The starting design is a 75-residue minibinder that lays its second and third helices across a mostly helical face of the VHS domain of Saccharomyces cerevisiae LAS seventeen-binding protein 5. All structures here are predicted, and every binding outcome is computed from them rather than measured.

Target: TIFRIVSSRDYTLEVELAPLIQLIKADHNDYNYTVNQEEAARALRKKIKYGNRLQQSRTLDLLDLFISQGVKFTVMYNDDKLLQRLRGMATNSENSGSGEKYEPRIIKKCAAYAISWLNYITQNNLENARAYSGLYQLGQTVKQRYS

Starting binder: DLRREAERVIRRLERSSPPDRWREYSRLKREFLDKFIASDDEFEEQLQELAEMLALIDAYFNEYMRRAAAERDED

Helix 2 of the binder supplies most of the charge pairs: Lys29 meets target Asp64, Arg30 meets Glu14 and Asp61, and Asp34 meets Lys109. On helix 3, Leu47, Leu50, Ala51 and Leu54 cover a patch around target Ala112, Ile115 and Ser116, while Glu44 pairs with target Arg145.

The first design has aspartate in place of Glu44, alanine in place of Leu47 and proline in place of Gln48, and is predicted to bind about as tightly as the start. The shorter acid loses target Arg145, Ala47 keeps only target Ala111, and Pro48 trades target Lys143 for Ile115 and Tyr146. New helix 2 contacts with target Arg105 may offset the losses. The start is retained.

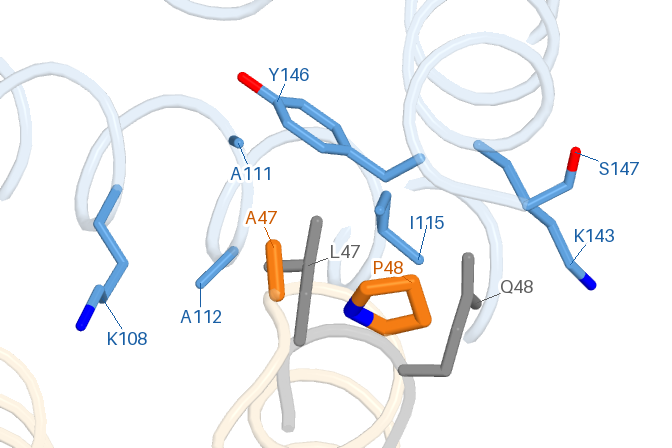
Alanine in place of Leu47 and proline in place of Gln48 near target Ala111, Ile115 and Tyr146, with old side chains gray, new ones orange and target residues blue. Throughout, dashed lines are the polar contacts of just the one model drawn; the description keeps to bonds found in a majority of the models.

With phenylalanine in place of Trp22, asparagine in place of Asp34 and alanine in place of Leu47, the binder is expected to come out far ahead of the start. It shifts, setting Phe22 against target Ser68, Gln69, Gly70 and Tyr120, and Phe36 and Ile37 against target Ala112. Asn34 gives up the salt bridge and Ala47 most of leucine's packing, so the gain may come from the new seating. All three mutations carry forward.

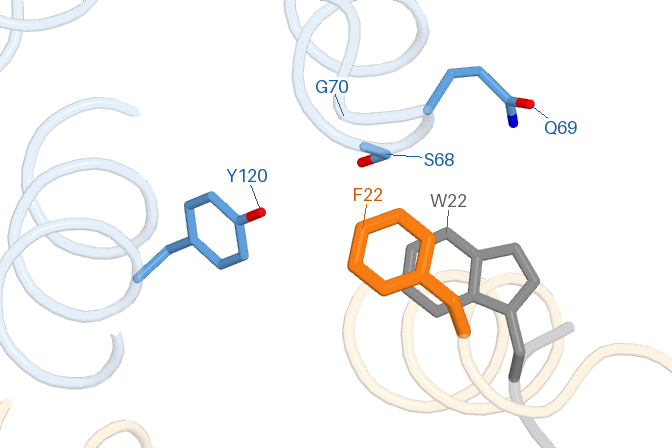
Phenylalanine in place of Trp22 near target Ser68, Gln69 and Tyr120, with the old binder overlaid on the new pose.

Carrying valine in place of Ala55 and glutamine in place of Asn62, the binder is predicted to attach less firmly than the best design so far. Val55 gains packing against target Ser116 and Asn119, while position 62 moves its hydrogen bonding from target Gln123 to Ser68 and Gln69 as the pose changes. The effects of these helix 3 mutations cannot be separated here, and both are dropped.

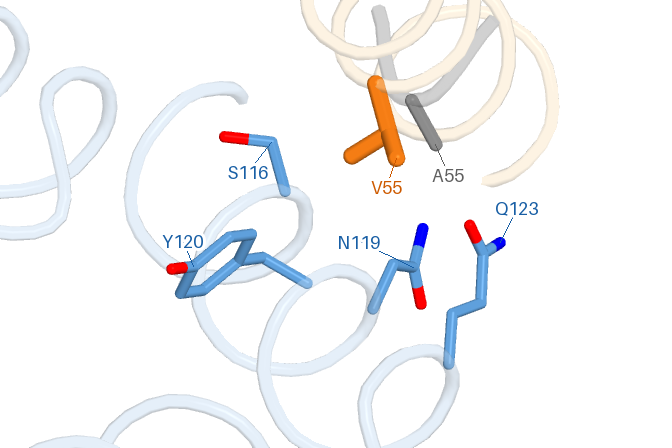
Valine in place of Ala55 near target Ser116, Asn119 and Gln123, with the old binder overlaid.

Asparagine in place of Leu33, glutamate in place of Asp41 and glutamine in place of Leu54 greatly weaken the modelled association, leaving no reliable pose. Leu33 had rested on target Tyr113, Leu54 on Ile115, Ser116 and Asn119, and loop residue Asp41 had a backbone hydrogen bond to Lys108. Making both leucines polar plausibly removes hydrophobic support from both helices.

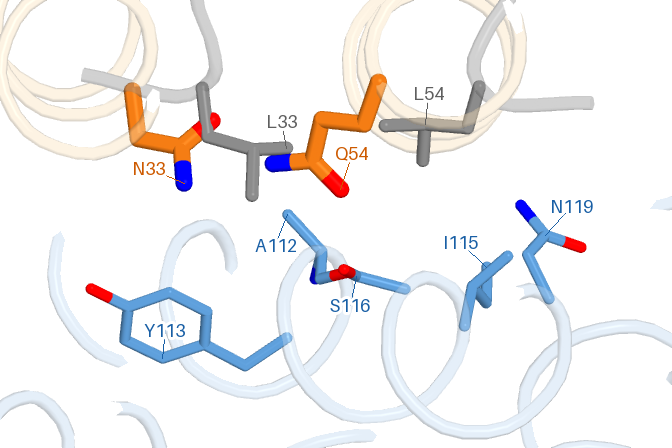
Glutamine in place of Leu54 and asparagine in place of Leu33, with target Tyr113, Ile115 and Ser116.

For tryptophan in place of both Lys29 and Glu44, plus tyrosine in place of Asp58, the computed outcome is strongly negative. Glu44 had paired with target Arg145, Asp58 had lain against Gln123, and Lys29 had only grazed the target. Three bulky rings may be hard to accommodate, but the placement is too uncertain to say.

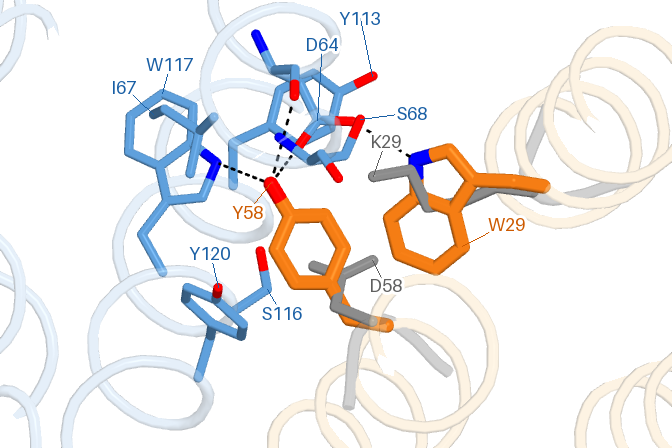
Tyrosine in place of Asp58 and tryptophan in place of Lys29, with target Asp64, Tyr113 and Tyr120 and the old binder overlaid.

The binder bearing aspartate in place of Ala38, serine in place of Ala51 and leucine in place of Ala55 is predicted to engage far less tightly than the best design so far. In a shifted pose, Asp38 pairs with target Arg105 and Leu55 reaches Asn119, Tyr120 and Gln123, so added contacts guarantee little. One possible cost is pressing the polar Ser51 against target Ala112 and Ile115.

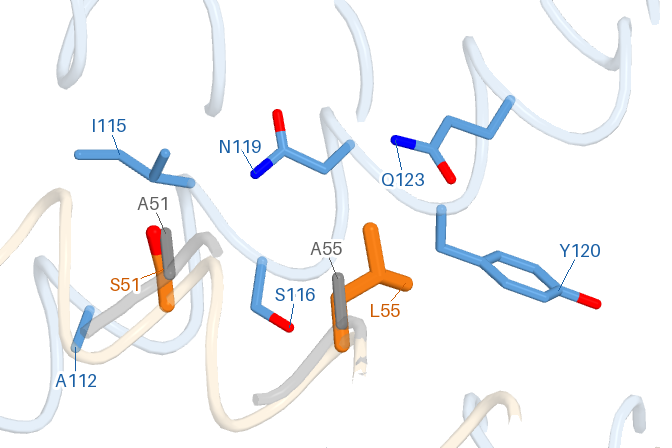
Serine in place of Ala51 and leucine in place of Ala55 near target Ala112, Ile115 and Asn119, with the old binder overlaid.

Glutamate in place of Phe43, tyrosine in place of Glu44 and serine in place of Ala59 are expected to make a much looser binder. Phe43 had covered target Lys108, Ala111, Ala112 and Tyr146, whereas Glu43 offers only a backbone hydrogen bond to Lys108. The binder moves, and Tyr44 loses the pairing with target Arg145. Its new packing and a hydrogen bond from Ser59 to target Gln123 apparently cannot compensate.

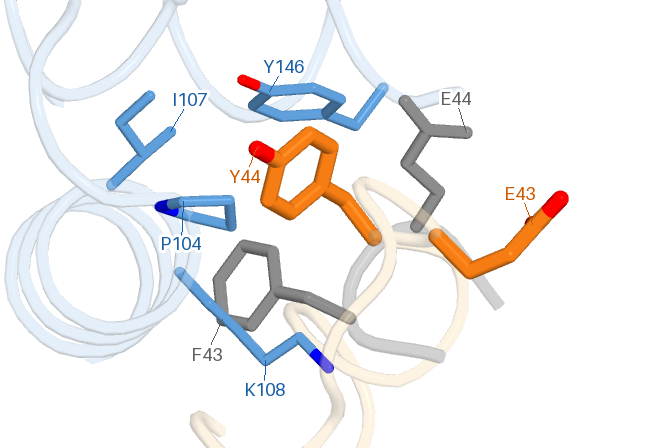
Glutamate in place of Phe43 and tyrosine in place of Glu44 near target Ile107, Lys108 and Tyr146, with the old binder overlaid.

With glutamate in place of Asn34 and valine in place of Ala55, the prediction comes out ahead of the best design so far. Glu34 restores a salt bridge to target Lys109, Val55 sits against Ser116 and Asn119, and the binder resettles with Tyr25 hydrogen bonded to target Ser68. The same valine was in a losing design alongside Gln62, which suggests that its companion mutation matters. Both are kept.

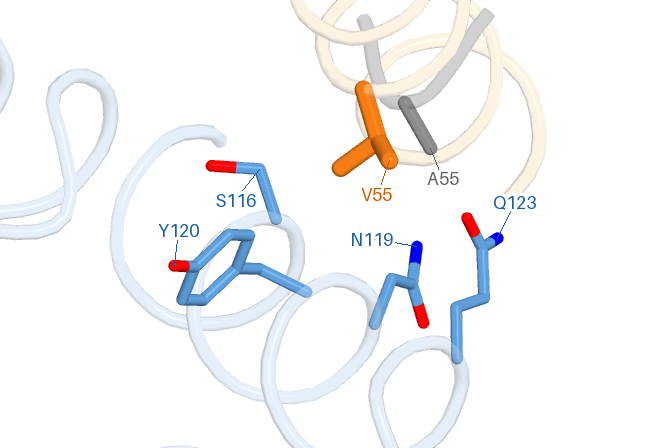
Valine in place of Ala55 beside target Ser116, Asn119 and Tyr120, with the old binder overlaid.

Given glutamate in place of Gln48 and glutamine in place of Asn62, the binder is modelled to attach less firmly. Position 48 lies against target Lys143 either way. Asn62, however, had a hydrogen bond to the backbone of target Ser68, which the longer glutamine only brushes. Both designs with Gln62 have fallen behind, making it the likelier cause, though neither isolates it.

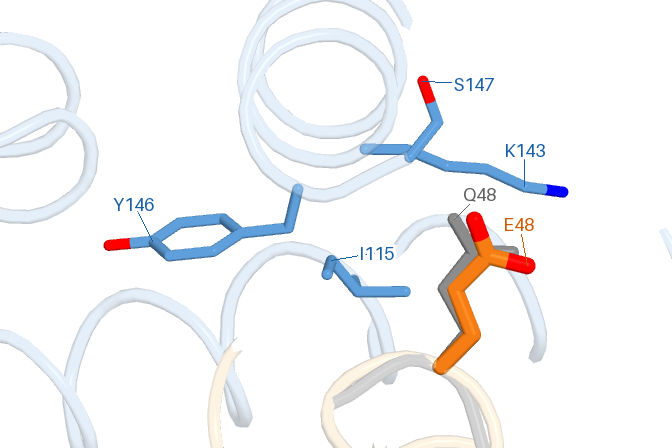
Glutamate in place of Gln48 near target Ile115, Lys143 and Tyr146.

Glutamate in place of Ala38, tyrosine in place of Phe43 and histidine in place of Phe61 sharply weaken the predicted association. Glu38 gains contact with target Arg105 and His61 with Gln69, but Tyr43 loses Ala111 and Tyr146 and hardly reaches Lys108. The added hydroxyl may fit poorly in this largely nonpolar spot.

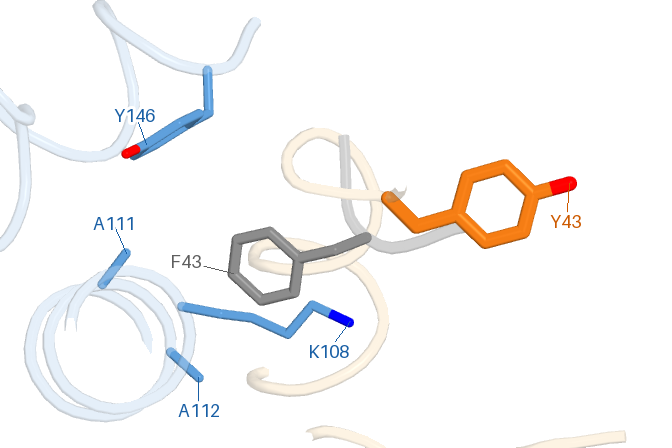
Tyrosine in place of Phe43 near target Lys108, Ala111 and Tyr146.

For proline in place of Arg30, aspartate in place of Glu34 and glutamate in place of Gln48, the computed outcome is slightly positive. Pro30 stays against target Asp61 but gives up the salt bridge to Glu14, Asp34 still pairs with Lys109, and Glu48 remains on Lys143. These contacts do not explain the gain, especially since proline usually strains a helix. This becomes the best design so far.

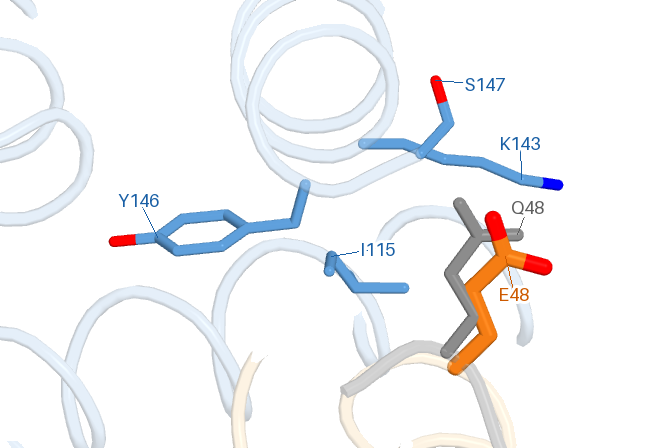
Glutamate in place of Gln48 beside target Lys143, Tyr146 and Ser147.

The binder bearing asparagine in place of Tyr25 and tyrosine in place of Glu44 is expected to engage far less tightly, and it cannot be placed with confidence. Tyr25 had rested on target Leu65 and hydrogen bonded to Ser68, while Glu44 had held Arg145 and Tyr146. The design probably loses an anchor on each helix.

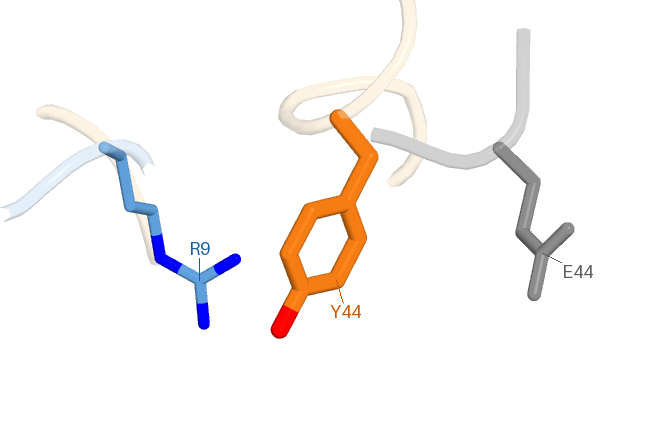
Tyrosine in place of Glu44, with target Arg9 and the old binder overlaid.

Glutamine in place of Tyr25 and tyrosine in place of Ile37 make a much looser binder in the prediction. Gln25 hydrogen bonds to target Gln69 instead of holding Leu65 and Ser68. Ile37 had nestled among target Arg105, Lys108 and Lys109, whose long side chains offer nonpolar surface, but Tyr37 merely skims Arg105. Either loss of helix 2 packing could be responsible.

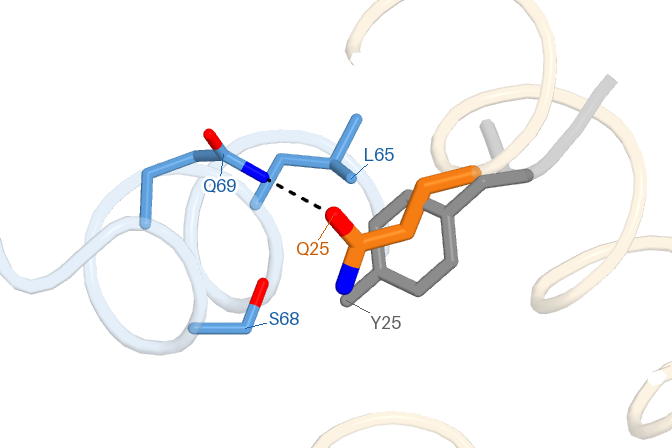
Glutamine in place of Tyr25 near target Leu65, Ser68 and Gln69.

With arginine in place of both Pro30 and Ala59, and tyrosine in place of Phe61, the design is expected to come out behind the best design so far. Arg30 bridges to target Glu14 and Asp61, Arg59 hydrogen bonds to Gln123, and position 61 stays marginal. Elsewhere Asp34 loses target Lys109 and Leu54 loses Tyr113, which together may outweigh the gains.

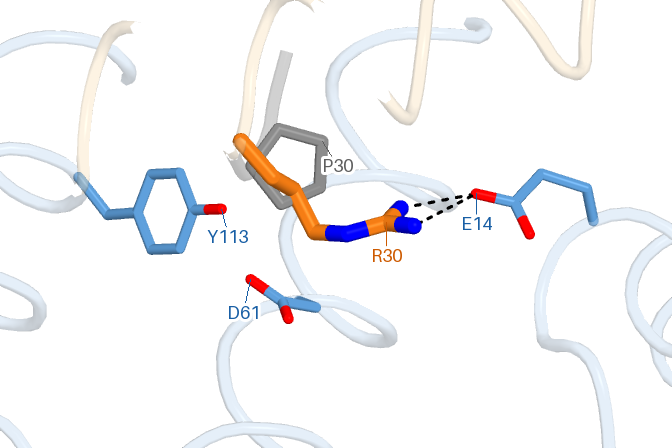
Arginine in place of Pro30 near target Glu14, Asp61 and Tyr113.

Carrying arginine in place of Pro30, asparagine in place of Asp34 and tyrosine in place of Phe61, the binder is predicted to attach with about equal firmness. Arg30 regains target Glu14, neutral Asn34 loses the charge pair with Lys109, and Tyr61 only grazes Gln69. One salt bridge may simply replace another, and the mutations are not kept.

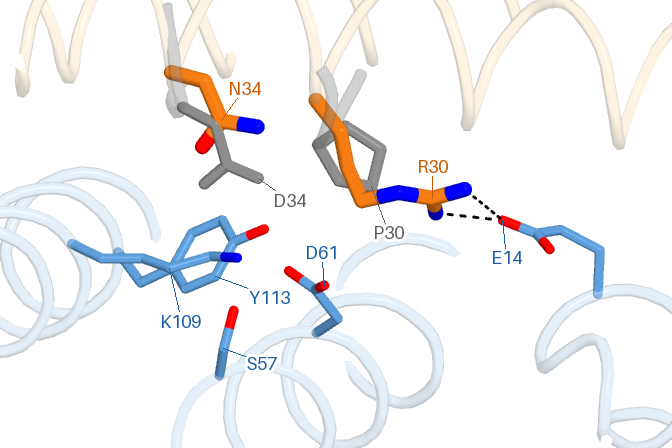
Arginine in place of Pro30 and asparagine in place of Asp34 near target Glu14, Asp61 and Lys109.

Arginine in place of Pro30, alanine in place of Asp40 and serine in place of Asp75 leave the modelled association essentially unchanged. Arg30 pairs with target Glu14 and Asp61, while loop position 40 swaps its salt bridge with target Lys108 for packing and a backbone hydrogen bond. Position 75 makes no lasting contact either way. Gains and losses may again cancel, and nothing carries forward.

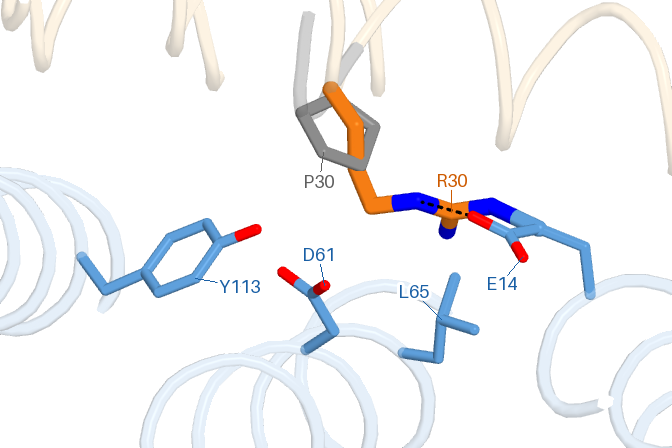
Arginine in place of Pro30 beside target Glu14, Asp61 and Leu65.

The best design overall has phenylalanine in place of Trp22, proline in place of Arg30, alanine in place of Leu47, glutamate in place of Gln48 and valine in place of Ala55. It is predicted to bind far better than the start, with a confidently modelled interface.

Final binder: DLRREAERVIRRLERSSPPDRFREYSRLKPEFLDKFIASDDEFEEQAEELAEMLVLIDAYFNEYMRRAAAERDED

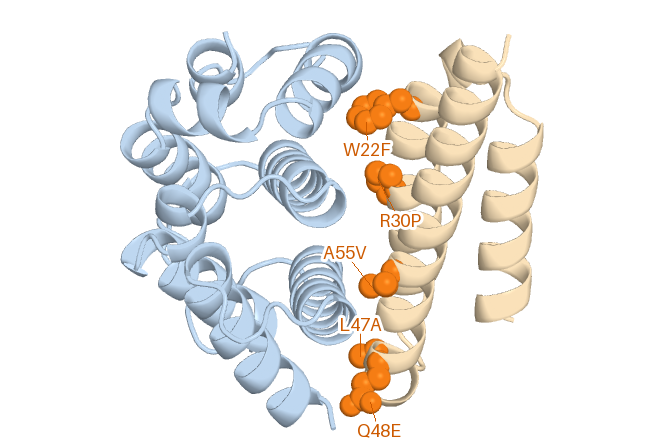
The whole final complex, with the target pale blue, the binder pale orange and side chains that differ from the start as orange spheres.

Against this target, the predictions favor a nonpolar core on the binder: Leu33 on target Tyr113, Ile37 along Arg105, Lys108 and Lys109, Phe43 against Ala111 and Tyr146, and Leu50, Ala51, Leu54 and Val55 over the stretch from Ala112 to Asn119. At one end they favor the binder's aromatic Phe22 by target Gln69 and Tyr25 on Leu65 and Ser68. Around the core, binder acids at 34, 40 and 44 complement target Lys109, Lys108 and Arg145, and Lys29 meets target Asp64, although individual salt bridges can be traded. Binder position 30 accepts proline or arginine, and alanine suffices at 47.

The predictions disfavor designs with polar replacements at binder positions 33, 43, 51 or 54, amides at 25, large aromatics at 37 or 44, or glutamine at 62. Each of these came with other mutations, so the individual warnings are inferences. Broadly, extra hydrogen bonds at the rim do not appear to make up for lost packing at Tyr25, Ile37 or Phe43.